Designing a nanobody against a clostridial ABC transporter-related protein

The starting design is a 123-residue nanobody that sits against a mostly helical face of an ABC transporter-related protein from Clostridia. Every structure and every effect on binding described here comes from computation rather than measurement.

Target sequence: MIEVVNVKKSFENRELFECKNLTFEKRGLYIVKGPNGCGKTTFLKMLFGKDKEYSGRIHNLFKKNIMLPQQPYFFKGSVEYNLALALSHERLKSAQEVLKMFGVPIKANINQLSAGQRQLVSFLRAFCIPSDVLFLDEPDSFLDKDVKEFVYKLIEDEAQKRCIIVVTHHQGAALKGNVIRFENGQIIKEGELYK

Starting binder: EVQLVESGGGVVQPGGSLRLSCAASGFTLSNSFNYWYRQAAGIERELIASITTSGRTKYVDSVKGRFTISRDNSENTMYLQMNSLRAEDTGLYYCTALFAGGEGDIGLIEAYWGQGTLVTVSS

The predicted pose of the binder on its target:
């Protein structure tokens, strides 16, 4: 799990946000919401351990952490090459089946893909690596409606098996889970419970 | 155990109709992404129709207007209604389901399909 205790984040002497007490359990979907520029991506990086410039404490006890960043990195080469660097054979086959279904050419150079196709490849790369927690920064960017629905369903189902923390800017996002809201410079968990 | 069982294939004349069925067991079909593929002899499988968890349907151009995919959630069964059949529709038809892997399979995406049902369109 991740425990956040009396955290304050400032940037160039201006306070961005405060989080007094927040826990991310071993399993579950956490959906981070708030206005653009409120610090959602920064908060995700703090939880992941990439941004350590804050007061208070963040205790991330997960052994394996994986992040889909807002701007994913790709090596020069094919789609297949990029996936094979990260995924075991079994996982690579699974990702390739999804890409085939959505018409993404696995032998094409990554630079030949549309933005939505590149986003799907990046999502599958992050999703298909086994981890205790998965951080997803706008996983639905550039995706068409059918691909977006697929990605959301995978996230919701997977959240029953591990912790998934998602940042999204879309009001109409169909994800169901624990809402973490930035409100008046405060990060709070809304009381949405399991059905 | 997860199973998909296709049925309803057969021999039909050009211009005829068939209804294919895909009965699912071991999982809830409407919680997965469902597809029909077909494979003619010596050719790679071709995705022809899909239905999302929310019920949105999509078709390749070659079958659009002639084929209809549907799902009966109470019977845990998917269908492919095939009208105005042509010789080029001849092949082995598979139904497929994609969903997240089980409890012990973190980050695995499962893909299942059955043995297929043969459709032959000939005079």
């Amino acid at each position: 799990m991740i425990e956040v205790v009396n955290v304050k984040k400032s940037f160039e002497n201006r306070e961005l946000f405060e989080c007094k007490n927040l826990t991310f359990e071993k399993r579950g979907l956490y959906i981070v919401k708030g206005p653009n520029g409120c610090g959602k991506t920064t908060f995700l990086k703090m939880l992941f351990g990439k941004d350590k410039e804050y007061s208070g404490r963040i205790h991330n006890l997960f052994k394996k952490n994986i992040m889909l960043p807002q701007q994913p990195y790709f090596f020069k080469g094919s789609v297949e090459y990029n996936l094979a660097l990260a995924l075991s054979h079994e996982r690579l086959k699974s990702a390739q089946e999804v890409l085939k279904m959505f018409g993404v050419p696995i032998k094409a150079n990554i630079n030949q893909l549309s933005a939505g196709q590149r986003q799907l490849v990046s999502f599958l790369r992050a999703f298909c690596i086994p981890s205790d927690v998965l951080f997803l920064d706008e996983p639905d960017s550039f995706l068409d409606k059918d691909v977006k629905e697929f990605v959301y369903k995978l996230i919701e189902d997977e959240a029953q098996k591990r912790c998934i923390i998602v940042v999204t800017h879309h009001q109409g996002a169909a994800l169901k889970g624990n809402v973490i809201r930035f409100e008046n410079g405060q990060i709070i968990k809304e009381g949405e419970l399991y059905k | 155990e997860v199973q998909l069982v296709e049925s309803g294939g057969g021999v039909v004349q050009p211009g005829g109709s068939l209804r294919l069925s895909c009965a699912a067991s071991g999982f809830t079909l409407s919680n997965s992404f469902n597809y029909w593929y077909r494979q003619a002899a010596g050719i790679e499988r071709e995705l022809i129709a899909s239905i999302t968890t929310s019920g949105r349907t999509k078709y390749v151009d070659s079958v659009k207007g002639r084929f209809t995919i549907s799902r009966d959630n109470s019977e845990n069964t998917m269908y492919l209604q095939m009208n105005s059949l042509r010789a080029e529709d001849t092949g082995l038809y598979y139904c497929t389901a994609l969903f997240a892997g089980g409890e012990g399979d973190i980050g695995l995406i499962e893909a299942y399909w059955g043995q297929g049902t043969l459709v032959t369109v000939s005079s």

Residues are numbered sequentially along each chain, without an antibody numbering scheme. The binder's CDR1 rests F33 and Y35 on the target's helices, while its CDR2 gathers T52, T53, S54 and R56 around target E149. CDR3 makes backbone hydrogen bonds to target R91, S94, E158 and K161, and sets its own L98 and I109 against hydrophobic side chains. Each variant is built from, and compared with, the best design so far, called the incumbent.

Binder I106 lies against target P130, K161 and R162, and binder I109 against target V98, F127, C128 and L154. Does I106V with I109P strengthen the binder's hold? No, predicted binding gets far weaker, and the variant has no reliable placement on the target. Valine shortens one side chain, while proline removes a backbone NH and may upset the hydrogen bond to target S94. Either could be responsible.

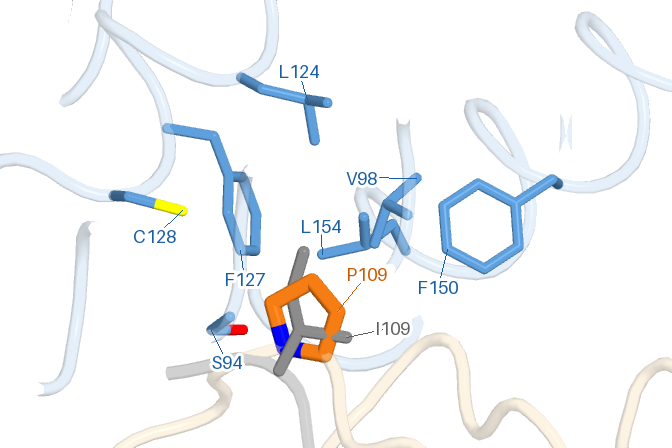
I109P is shown near target S94, V98, F127 and L154, with the old side chain gray, the new one orange and target residues blue. Here and below, any dashes link polar atoms that lie close in one sampled model; only those that persist from model to model count as bonds in the text.

Binder N31 only grazes target K153. Does the N31Y variant bind more tightly than the incumbent? No; computed binding is much weaker, and the position of the binder becomes uncertain. A bulky ring may not fit this part of CDR1, though so light an original contact does not explain so large a loss.

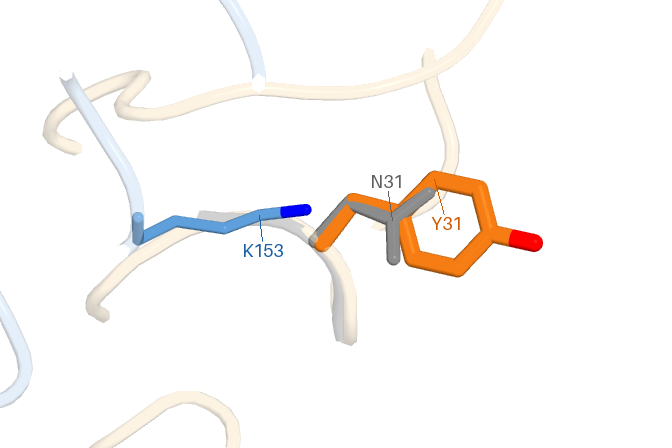
N31Y is overlaid on the earlier pose beside target K153.

Binder F99 brushes target L154, and binder E103 forms a salt bridge with target R27. Should F99M and E103R go into an affinity-maturation round? Yes; together they are predicted to boost binding, and this variant becomes the incumbent. M99 keeps the light touch, while R103 finds no lasting partner, so the contacts do not account for the gain. A more positive loop may suit a site rich in acidic residues, but neither mutation is tested alone.

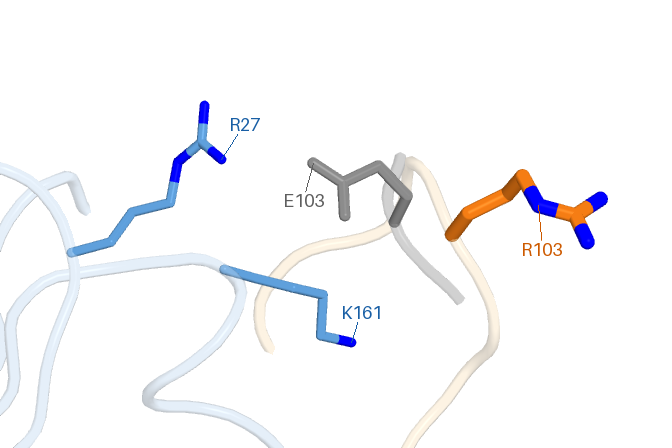
E103R is shown with target R27 and K161.

Binder F33 now rests on target M101, E149 and F150, and the backbone of binder G107 hydrogen-bonds to target R91 and E158. Suppose F33G and G107E are introduced: what happens to binding? It is expected to weaken greatly, and no dependable complex emerges. Removing the ring probably costs hydrophobic packing, while glutamate may crowd a close backbone approach and bring negative charge near target E90 and E158.

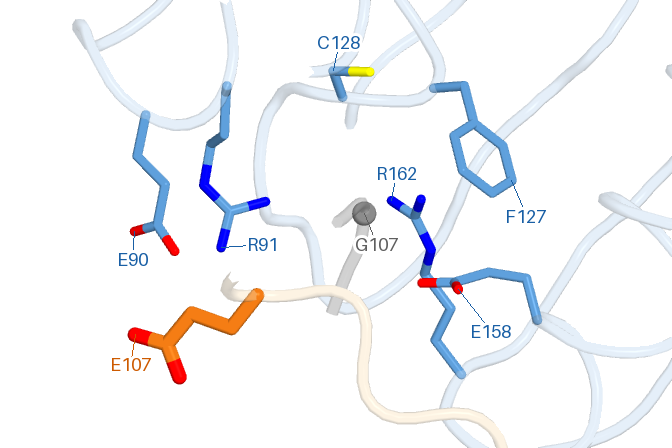
G107E is overlaid on the earlier pose among target E90, R91, E158 and R162.

Binder S54 hydrogen-bonds to target E149 through its backbone and side chain, while binder G107 bonds to target R91 and E158. Would a variant with S54T and G107A bind better or worse than the incumbent? Far worse, by prediction, with no trustworthy binding arrangement. Each mutation adds only a methyl group, which suggests that at least one site has little spare room or needs a particular backbone shape.

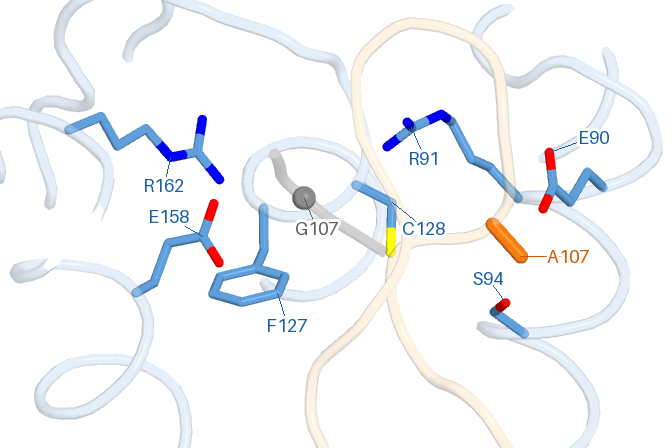
G107A is overlaid on the earlier pose near target R91, S94 and E158.

Binder A100 just reaches target L154 and D157, and binder L108 leans on target E90 and R91. Is A100F with L108D affinity-enhancing, affinity-reducing or neutral? It is modelled as affinity-reducing. F100 spreads across target F150, K153, L154 and D157, but D108 only skims target R91, S94 and F127. A backbone bond to target K161 also shifts from binder G101 to G104. Losing leucine's packing may outweigh the new aromatic contacts, or the ring itself may displace the loop.

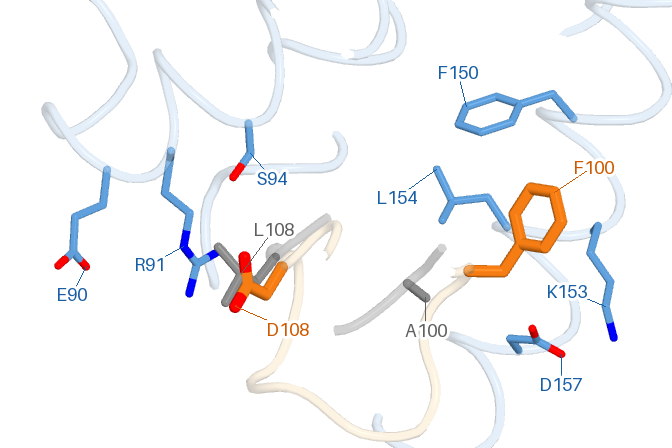
A100F and L108D are shown with target E90, R91, F150, K153, L154 and D157.

Binder I106 contacts target P130, K161 and R162, while binder I109 nestles among target V98, F127, C128 and L154. Do I106Y and I109F tighten the binder's grip? No, computed binding falls sharply, and the binder cannot be placed with confidence. Aromatic rings may be too large for surfaces that accommodate isoleucine, disturbing the accompanying backbone bonds to target R91 and S94.

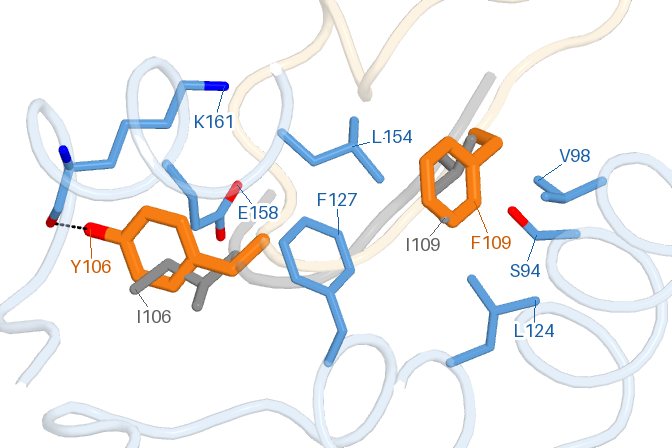
I106Y and I109F are shown with target V98, F127, L154, E158 and K161.

Binder F33 covers target M101, E149 and F150, and binder L98 meets target V98, M101 and F150. Does the variant with F33R and L98V bind more tightly than the incumbent? No; it is predicted to bind far more weakly. The arginine lies against target F102 and F150, and the valine retains target M101 and F150. Hydrogen bonds also disappear between the binder's T53 backbone and target E149, and between binder R56 and the target's K145 backbone. Altering this hydrophobic cluster seems to unsettle the neighboring CDR2.

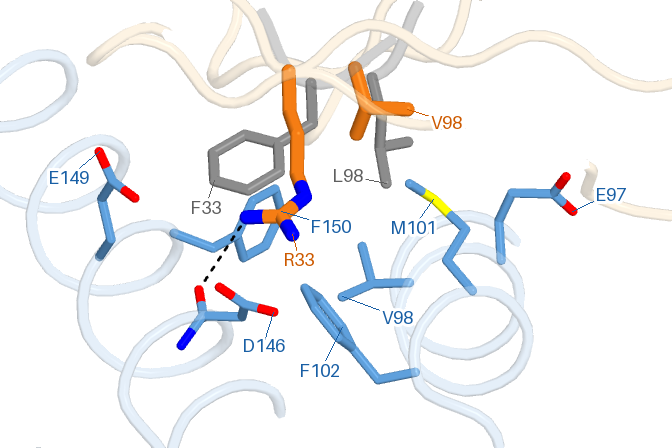
F33R and L98V are shown with target V98, M101, F102, E149 and F150.

In the incumbent, binder N31 rests against target K153, and binder L98 against target V98, M101 and F150. What happens if N31S and L98G are introduced? Modelled binding weakens severely, leaving no credible pose. Glycine plausibly leaves a gap where leucine covers nonpolar surface, although the serine may contribute too.

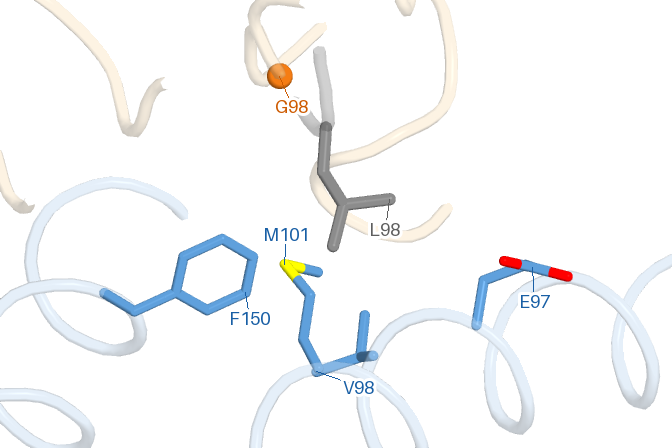
L98G is shown with target E97, V98, M101 and F150.

Binder S54 hydrogen-bonds to target E149, and binder I109 fits against target V98, F127, C128 and L154. Would S54D with I109F bind better or worse than the incumbent? The prediction is much worse, and how the variant would sit is unresolved. Aspartate would probably repel target E149, and phenylalanine may overfill the hydrophobic site. Both variants containing I109F fare badly, but each carries another mutation.

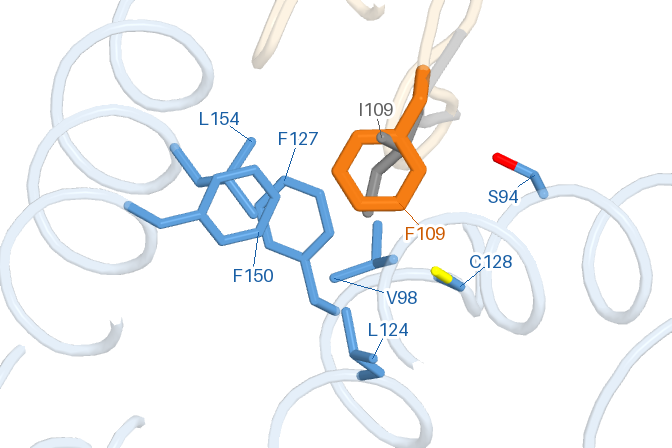
I109F is shown among target V98, L124, F127, C128 and L154.

Binder E110 makes no persistent contact with the target. Does E110K count as affinity-enhancing, affinity-reducing or neutral? It is predicted to enhance affinity and joins the incumbent. K110 has no stable partner either, and binder I109 loses its contact with target C128, so direct contacts offer no explanation. Reversing the charge may improve longer-range attraction to acidic target residues such as E90 and E97.

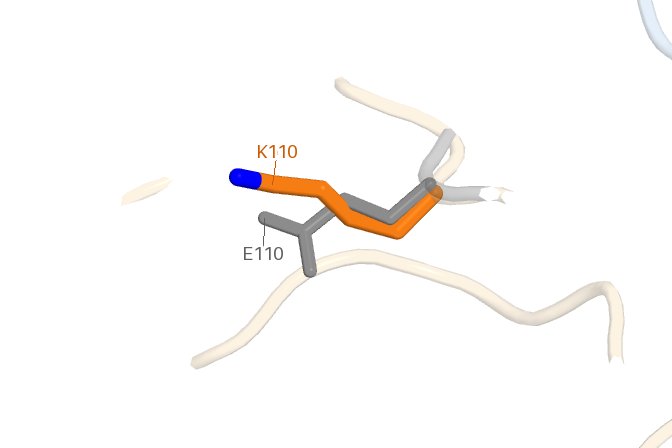
E110K is shown with no target residue close enough to draw.

Binder T28 has no regular target contact, while binder Y35 presses on target M101. Do T28A and Y35G strengthen the binder's hold? Yes, computed binding strengthens, and both are carried forward. G35 scarcely reaches target M101. Binder F33 trades target M101 for F102 and binder I109 regains target C128, while binder L98 and I106 lose target F150 and P130, respectively. Removing the tyrosine may let the binder settle more comfortably, though a contribution from T28A cannot be excluded.

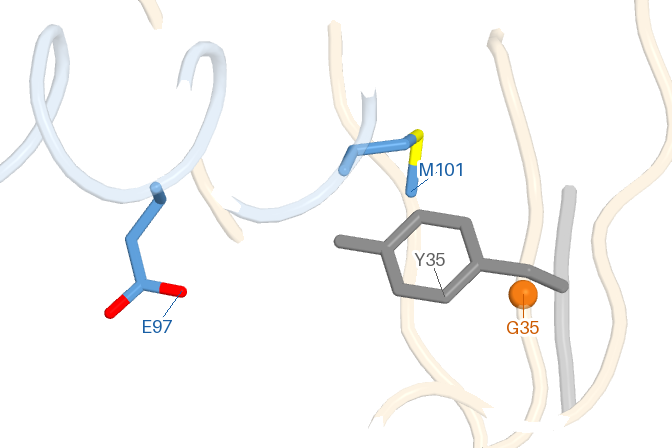
Y35G is shown with target E97 and M101.

The backbone of binder G102 bonds to target K161, and that of binder G107 to target R91 and E158. Does a variant with G102D and G107V bind more tightly than the incumbent? No; predicted binding is weaker. D102 merely brushes target K161, and V107 exchanges the glycine's hydrogen bonds for packing against target E90, R91 and S94. Binder D105 and I106 also let go of target K161. The added side chains appear to rearrange the loop at a cost that new packing does not repay.

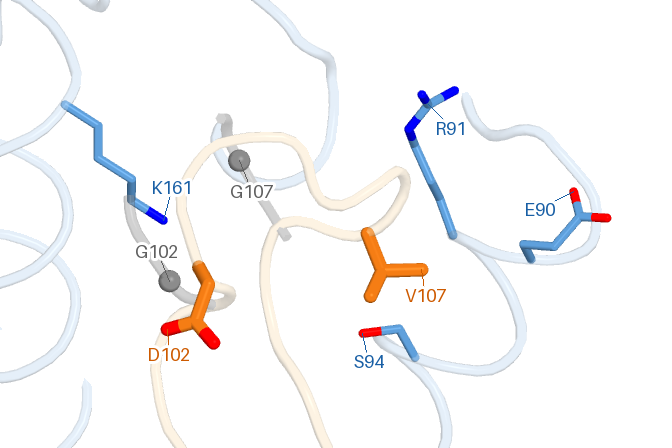
G102D and G107V are shown near target E90, R91, S94 and K161, with the old binder overlaid on the new pose.

Binder N34 lightly touches target M101, and binder G107 holds target R91 and E158 through its backbone. Should N34D and G107Y be adopted? No; they are expected to undermine binding badly. D34 keeps the faint contact, while Y107 lies against target E90 without the glycine's hydrogen bonds. Binder G102 and D105 lose their backbone bonds to target K161. The resemblance to the G107V variant suggests that bulk here distorts CDR3, though N34D may add its own penalty.

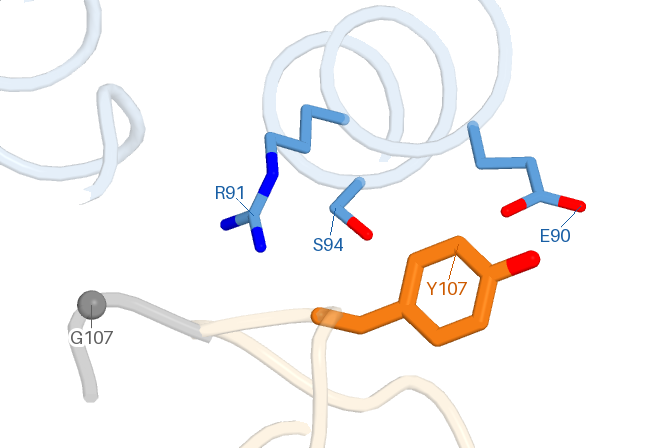
G107Y is shown near target E90, R91 and S94, with the old binder overlaid on the new pose.

Suppose binder N34, with its glancing contact on target M101, takes the single mutation N34Y. What happens to binding? It is predicted to weaken greatly. Y34 touches target M101 just as lightly, so the contacts leave the loss unexplained. Asparagine may help support the binder's own loop structure, which would also fit the poor result of the N34D variant.

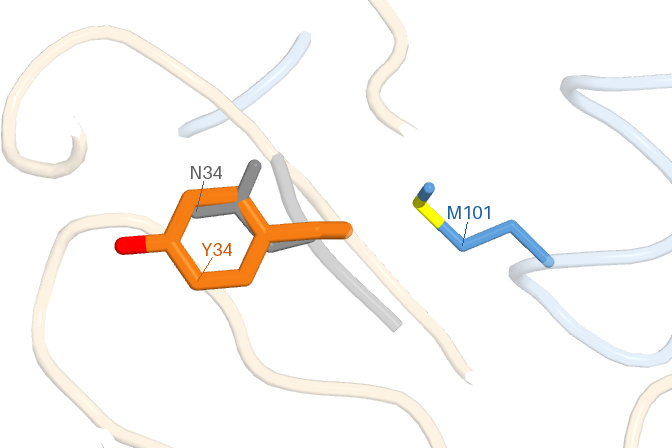
N34Y is shown beside target M101.

The best design overall carries T28A, Y35G, F99M, E103R and E110K. It is predicted to bind far better than the starting design, with a confidently modelled interface.

Final binder: EVQLVESGGGVVQPGGSLRLSCAASGFALSNSFNGWYRQAAGIERELIASITTSGRTKYVDSVKGRFTISRDNSENTMYLQMNSLRAEDTGLYYCTALMAGGRGDIGLIKAYWGQGTLVTVSS

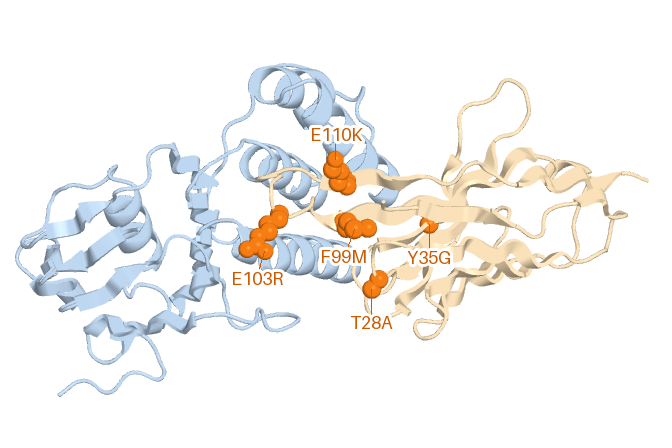
The final complex is shown with the target pale blue, the binder pale orange and side chains that differ from the start as orange spheres.

For this target, the predictions favor hydrophobic side chains of the right size at the center of the interface: binder F33 against target F102 and F150, binder L98 against target V98 and M101, and binder I109 among target V98, F127, C128 and L154. On one side, the small hydroxyl-bearing binder residues T52, T53 and S54 hydrogen-bond to target E149, with binder R56 and K58 forming salt bridges to target D146. On the other, a glycine-rich CDR3 offers its backbone to target R91, S94, E158 and K161, with the aliphatic I106 and L108 flanking binder G107.

The predictions disfavor every variant that gives binder position 107 a side chain or replaces binder N31, F33, N34, S54, L98 or I109, although most of that evidence comes from paired mutations. Tyrosine at binder position 31 or 34 is costly even alone. What they favor is keeping the main anchors intact while adjusting their surroundings: lysine for glutamate at binder position 110 and, less certainly because each comes with a second mutation, arginine at 103 and less bulk at 35.